How does a small helical protein grip a patch of loops and short stretches of strand, where tryptophan and proline rings lie among charged side chains? Covering the rings sheds water favorably, but burying an unpaired charge is costly. That is the problem posed by this L,D-TPase catalytic domain-containing protein from Pseudomonadota.

Target: MISSADTSTGGPAIILVTAAADETAGILQFGAYRFPCALGRSGIVATKREGDGGTPTGCFPLRELRYRQDRLAPPATALPLMPICPDDGWCDASGDPAYNRPVRLPYPASAEAMWRTDRLYDLVVPLGYNDDPVIPEEGSAIFFHVANEKDGILQPTEGCVALRPDDMLAVLAHCGPGTSMRIELR

Starting 64-residue minibinder: MTKEEIIKRLEEAAENGDYEEFRKVARSVFEEKGLKELVEEIESMDDEKNAKLWTEAIARILDR

Structure prediction before any mutation:
């Protein structure tokens, strides 16, 4: 049941992400901010599975901000702040004990590298999707990160929510431990 | 080479500004460990600030 506080609009505690069915682009709203965002190639989905390219519906805490300290000054935020290291990984192997958890590379099971050649993880916030508890096959590595923009068009993600870097910095400046992202079909 | 020998070579290369030598040593570690993304990423390393960051990561990688 949603409380009155959860239904209030524009509060600094809730980032609201919406898109129409099957759309891979949406709108992110937070306080006075309203920005276009990229979503998964499969759009917003109610029942997510590993590898389906969907952005999950629900309300998820922002766990921490990780950033490329070799590329950026420490961003302004009240989130826990930690740099990304070259050997940081994120396990996406559904049968592994560290599924949907940070790991160090090399790792014996499948893990994505967090230190990317592109700029997508210059700023990255793990969302609390499928992480307490972690359920096998229900999806991993659902983040809020920097968008891949080509010719002014935000490219779809594999399930993450993404903003242009300046838009993301503006949002992050008002985020803290109590901030959550609510993702809904419109 | 031992971890200690590798780290010493990396630190000396960085102190001497010999980033070609630094990249050569780091590349060899990443290739041996199957870290292909880092093989590509190390090629752009060319300053002392980044050398320290990479050396710390390599030390952790070698403990595995």
């Amino acid at each position: 049941m949603i409380s009155s506080a959860d239904t209030s609009t524009g509060g600094p505690a809730i980032i609201l992400v919406t898109a129409a069915a099957d759309e891979t682009a949406g709108i992110l709203q937070f306080g006075a901010y309203r920005f276009p965002c990229a979503l998964g190639r499969s759009g917003i989905v109610a029942t997510k599975r590993e590898g389906d390219g969907g952005t999950p519906t629900g309300c998820f805490p922002l766990r921490e901000l990780r950033y490329r300290q070799d590329r950026l000054a420490p961003p302004a935020t009240a989130l826990p702040l930690m740099p990304i290291c070259p050997d940081d990984g994120w396990c996406d192997a559904s049968g592994d004990p560290a599924y949907n958890r940070p790991v160090r590379l090399p790792y014996p099971a499948s893990a994505e590298a967090m230190w990317r050649t592109d700029r997508l993880y210059d700023l990255v916030v793990p969302l609390g999707y499928n992480d307490d508890p972690v359920i096998p096959e229900e999806g991993s590595a659902i983040f809020f990160h920097v968008a891949n923009e080509k010719d002014g068009i935000l490219q779809p993600t594999e399930g993450c929510v993404a903003l242009r870097p300046d838009d993301m910095l503006a949002v992050l400046a008002h985020c803290g431990p109590g901030t959550s992202m609510r993702i809904e079909l419109r | 080479m031992t971890k200690e020998e590798i780290i010493k070579r990396l630190e000396e290369a960085a102190e001497n500004g010999d980033y070609e030598e630094f990249r050569k040593v780091a590349r060899s570690v990443f290739e041996e460990k199957g870290l292909k993304e880092l093989v590509e990423e190390i090629e752009s390393m060319d300053d002392e600030k980044n050398a320290k960051l990479w050396t710390e990561a390599i030390a952790r990688i070698l403990d595995r």

Every structure and binding effect here comes from computation, not experiment. Each design mutates the template, meaning the best binder so far.

## Design 1: arginine in place of Lys49

Lys49, on binder helix 4, grazes the target's Gln69 and Asp70. How does arginine affect recognition?

Prediction: Recognition suffers. No reliable binding arrangement emerges; the broader charged tip may fit poorly.

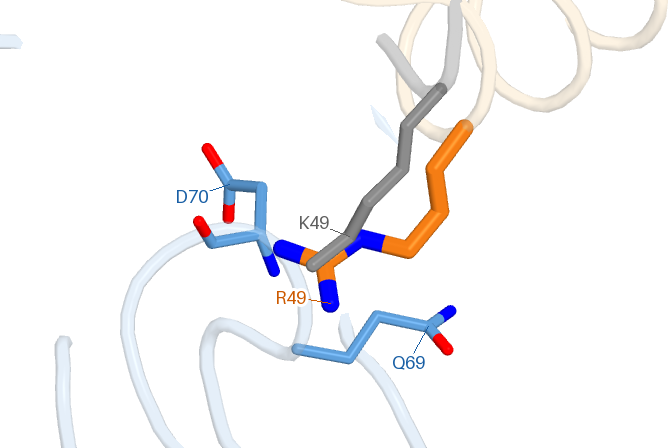
Arginine (orange) in place of Lys49 (gray), with target Gln69 and Asp70 (blue). In every panel, a dashed line is a polar contact in that particular model; the text goes by what most predictions agree on, which may be fewer bonds.

## Design 2: tyrosine in place of Trp54

Trp54, on helix 4, rests against target Pro86 and Trp115. Which way, if any, does tyrosine move binding?

Prediction: Upward, making this the template. Tyrosine keeps both contacts, and a new hydrogen bond to Trp115 may explain the gain. The binder shifts, and its Glu41 loses a hydrogen bond to target Thr117.

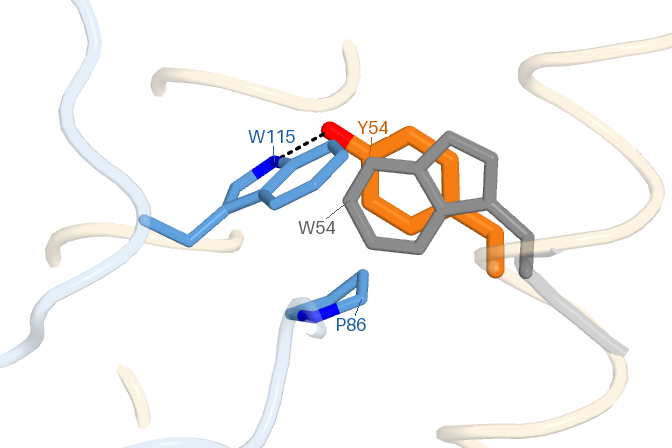
Tyrosine in place of Trp54, with target Pro86 and Trp115.

## Design 3: glutamate in place of Ala57

Ala57, on helix 4, sits against target Pro86 and Asp87. Would glutamate be an upgrade?

Prediction: No, a large downgrade. No convincing complex forms, plausibly because glutamate crowds the proline and repels Asp87.

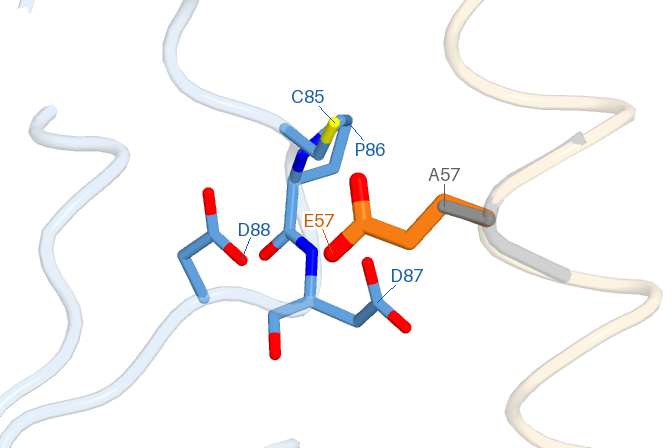
Glutamate in place of Ala57, overlaid on the template's pose near target Pro86 and Asp87.

## Design 4: lysine in place of Glu41

Glu41, on helix 3, forms salt bridges with target Arg68 and Arg71, touches Trp115 and Thr117, and lies near Asp70. Is lysine worth keeping?

Prediction: No, binding declines sharply. The binder's placement becomes uncertain, perhaps because the arginines repel lysine.

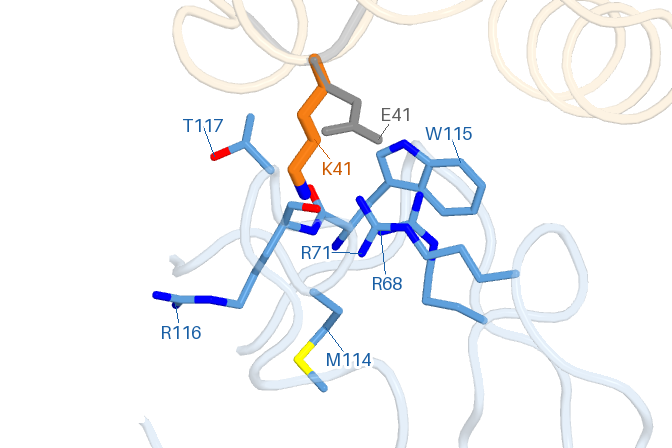
Lysine in place of Glu41, overlaid on the template's pose near target Arg68, Arg71 and Trp115.

## Design 5: glutamate in place of Leu38

Leu38, on helix 3, nestles against target Pro86 and Trp115. How does glutamate rate?

Prediction: Very harmful, most likely. No dependable pose appears, and burying a charge against these rings is a probable cause.

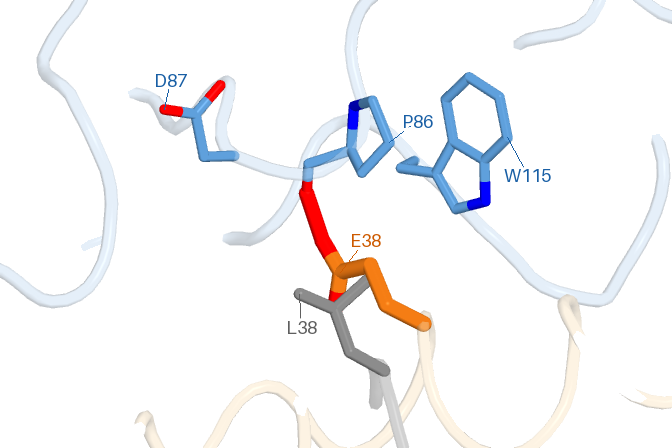
Glutamate in place of Leu38, with target Pro86, Asp87 and Trp115.

## Design 6: glycine in place of Ala57

Ala57 meets target Pro86 and Asp87 with only a methyl side chain. What does glycine do to recognition?

Prediction: It looks essentially the same, and the template stays. The binder docks differently, with glycine brushing target Gly152 and Ile153, so the tie says little about the original contact.

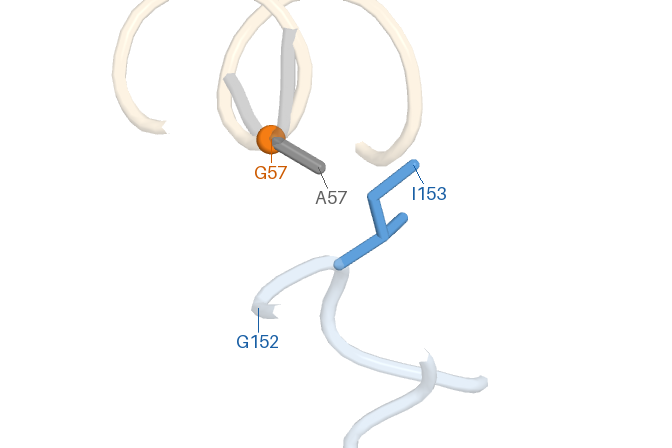
Glycine in place of Ala57 near target Gly152 and Ile153, with the template overlaid on the new pose.

## Design 7: leucine in place of Asn50

Asn50, on helix 4, just reaches target Asp70. In what direction does leucine take binding?

Prediction: Steeply downward, with no trustworthy pose. A bulky, greasy group may be unwelcome beside the aspartate.

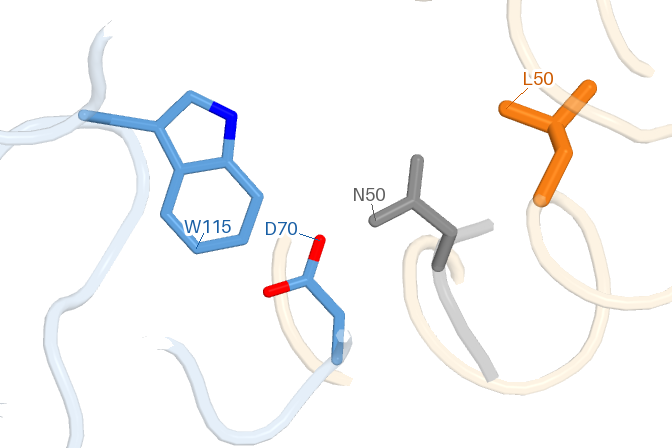
Leucine in place of Asn50, with target Asp70 and Trp115.

## Design 8: serine in place of Asn50

Suppose serine takes over Asn50's glancing contact with target Asp70. Is that an upgrade?

Prediction: Yes, and it becomes the template. The contact remains faint while the pose shifts. A smaller polar residue may let the helix settle better, though no new contact accounts for it.

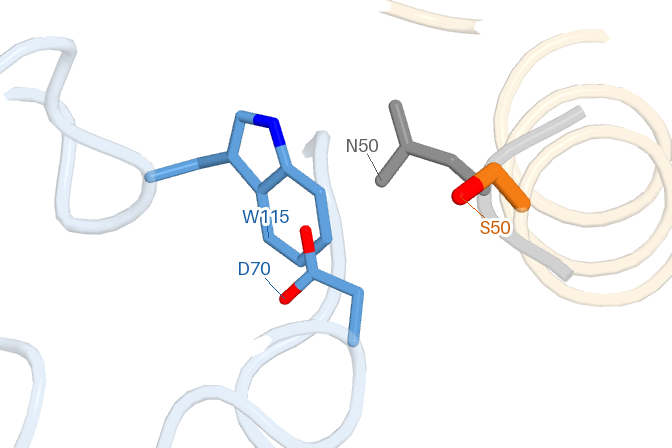
Serine in place of Asn50, with target Asp70 and Trp115.

## Design 9: asparagine in place of Glu37

Glu37, on helix 3, leans on target Ala113. Would asparagine be worth adopting?

Prediction: No, binding falls greatly, and no clear pose emerges. Both reach and charge change, and the old contact does not reveal which matters.

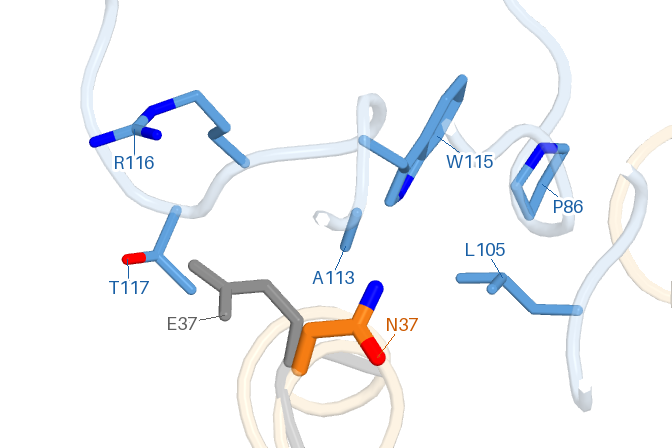
Asparagine in place of Glu37, overlaid on the template's pose near target Ala113 and Trp115.

## Design 10: arginine in place of Glu41

Glu41 pairs with target Arg68 and Arg71 while touching Trp115 and Thr117. What is the verdict on arginine?

Prediction: Most likely very harmful. In a different pose, arginine forms salt bridges with target Asp87 and Asp88, touches Cys85, and makes a backbone hydrogen bond with the like-charged Arg104. Repulsion at the original site may drive the move.

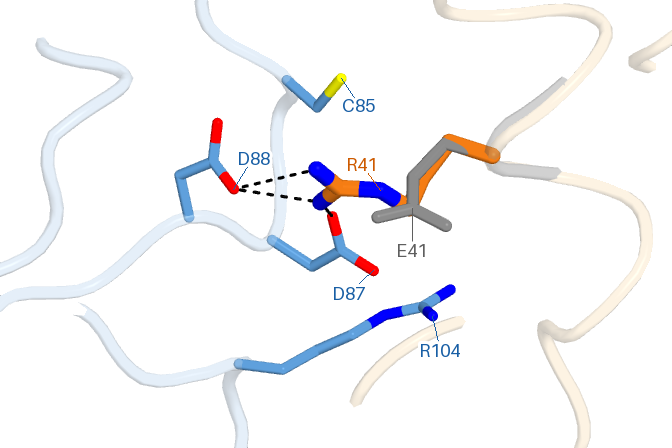
Arginine in place of Glu41 near target Cys85, Asp87, Asp88 and Arg104, with the template overlaid on the new pose.

## Design 11: glutamine in place of Glu41

Glutamine keeps Glu41's shape without the charge that pairs with target Arg68 and Arg71. How does recognition respond?

Prediction: It suffers badly, leaving the pose unresolved. Perhaps a long polar group is costly here when nothing compensates for its lost water.

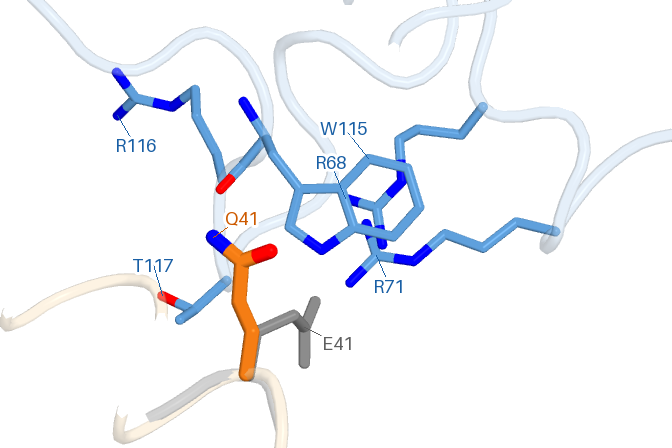
Glutamine in place of Glu41, overlaid on the template's pose near target Arg68, Arg71 and Trp115.

## Design 12: phenylalanine in place of Lys49

Lys49 now lies against target Gln69 and hydrogen-bonds to its backbone. Where does phenylalanine send binding?

Prediction: Far downward, without a credible complex. The ring cannot donate that hydrogen bond and probably suits this polar edge poorly.

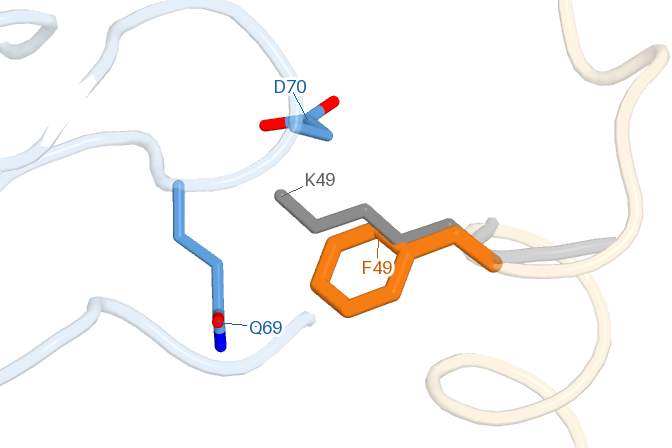
Phenylalanine in place of Lys49, overlaid on the template's pose near target Gln69 and Asp70.

## Design 13: aspartate in place of Glu41

Suppose Glu41, bridging to target Arg68 and Arg71, is shortened to aspartate. Is that a step up?

Prediction: No, a step down. Aspartate touches target Trp115 and hydrogen-bonds to it and to Thr117's backbone, but loses both salt bridges, possibly leaving its charge poorly compensated. Binder Arg60 also stops packing against target Arg104.

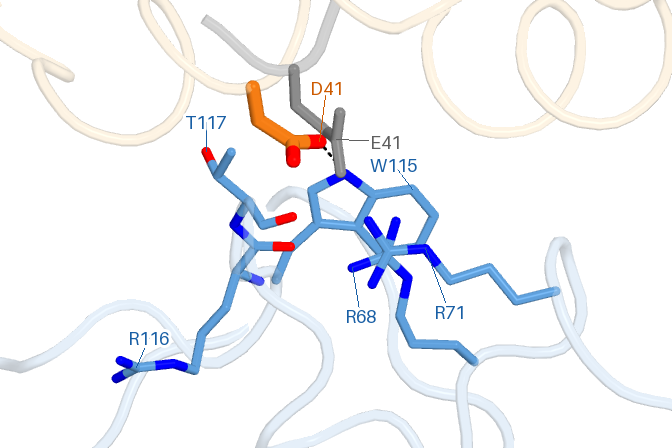
Aspartate in place of Glu41, with target Arg68, Arg71, Trp115 and Thr117.

## Design 14: phenylalanine in place of Arg64

Arg64, in the binder's tail, lies along target Arg104. Does phenylalanine earn its place?

Prediction: No, binding declines. The ring finds no lasting contact, suggesting that flexible, polar arginine suits this spot better.

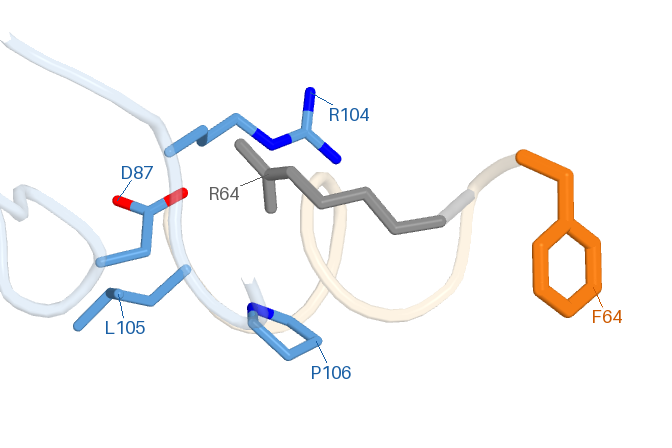
Phenylalanine in place of Arg64, with target Asp87, Arg104, Leu105 and Pro106.

## Design 15: alanine in place of Glu41

Glu41 still pairs with target Arg68 and Arg71 and contacts Trp115 and Thr117. How does alanine rate?

Prediction: Beneficial, most likely, and it becomes the template. Alanine only skims Trp115 and Thr117. The contacts do not explain the gain, but the salt bridges may not have repaid the cost of confining and dehydrating glutamate.

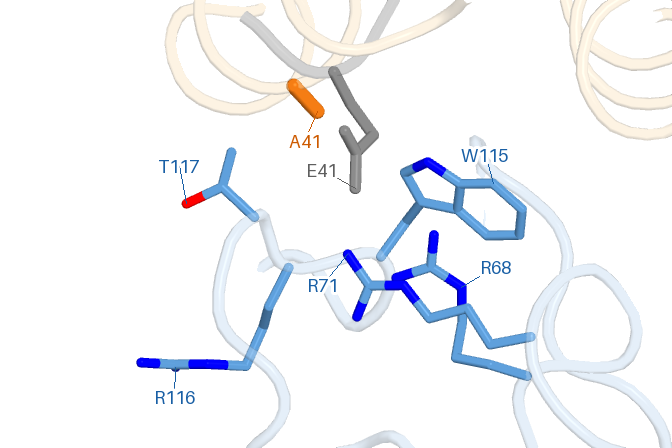
Alanine in place of Glu41, with target Arg68, Arg71, Trp115 and Thr117.

## Design 16: isoleucine in place of Glu37

Glu37 remains against target Ala113. What does isoleucine mean for recognition?

Prediction: It suffers greatly. The binder relocates, putting isoleucine against target Pro12, Phe30 and His174. The greasy side chain may encourage a competing, poorer fit.

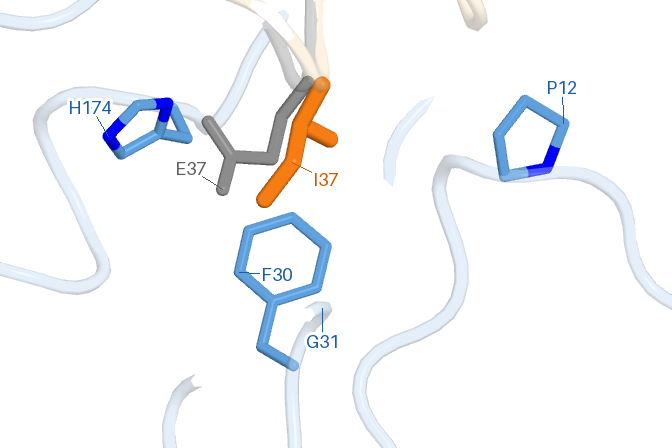
Isoleucine in place of Glu37 near target Pro12, Phe30 and His174, with the template overlaid on the new pose.

## Design 17: methionine in place of Ala41

Ala41 makes only light contact with target Trp115 and Thr117. Which way does methionine move binding?

Prediction: Downward. Methionine presses against target Trp115, Arg116 and Thr117, but accommodating its long chain may cost more than those contacts return.

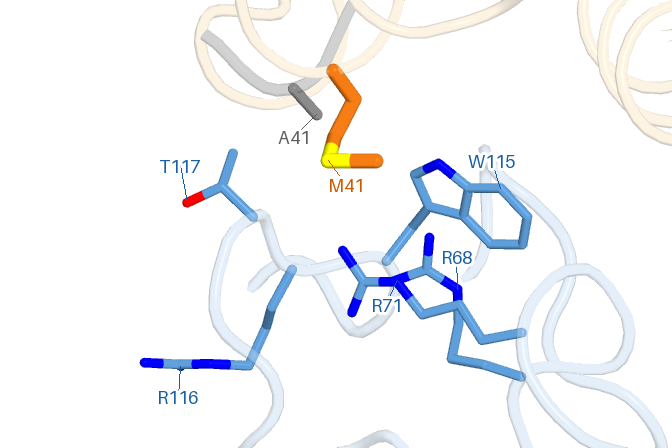
Methionine in place of Ala41, with target Trp115, Arg116 and Thr117.

## What this target wants

Design 15 is the best overall, with far better predicted binding than the start. It carries three mutations: tyrosine in place of Trp54, serine in place of Asn50 and alanine in place of Glu41.

Final binder: MTKEEIIKRLEEAAENGDYEEFRKVARSVFEEKGLKELVEAIESMDDEKSAKLYTEAIARILDR

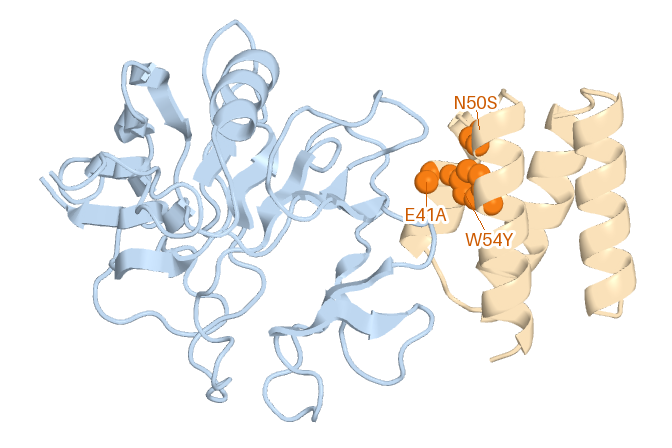
The final complex, with the target pale blue, the binder pale orange and the mutated side chains as orange spheres.

The predictions favor a nonpolar center. Binder Leu38, Leu53 and Tyr54 cover target Pro86 and Trp115, with tyrosine adding a hydrogen bond. Binder Ala57 fits against target Pro86 and Asp87, while binder Leu35 and Ile61 reach target Pro106.

Around this center, they favor long polar side chains: binder Lys49 at the backbone of target Gln69, binder Glu37 beside target Ala113, and binder Arg60 and Arg64 paired with target Asp87. Positions 35, 53, 60 and 61 go unmutated, so their roles rest on modelled contacts alone.

Small residues fare best at binder positions 41 (alanine) and 50 (serine), even at the price of salt bridges at 41. The predictions disfavor glutamate at 38 or 57, positive charge or glutamine at 41, and bulky nonpolar groups at 37, 49, 50 or 64.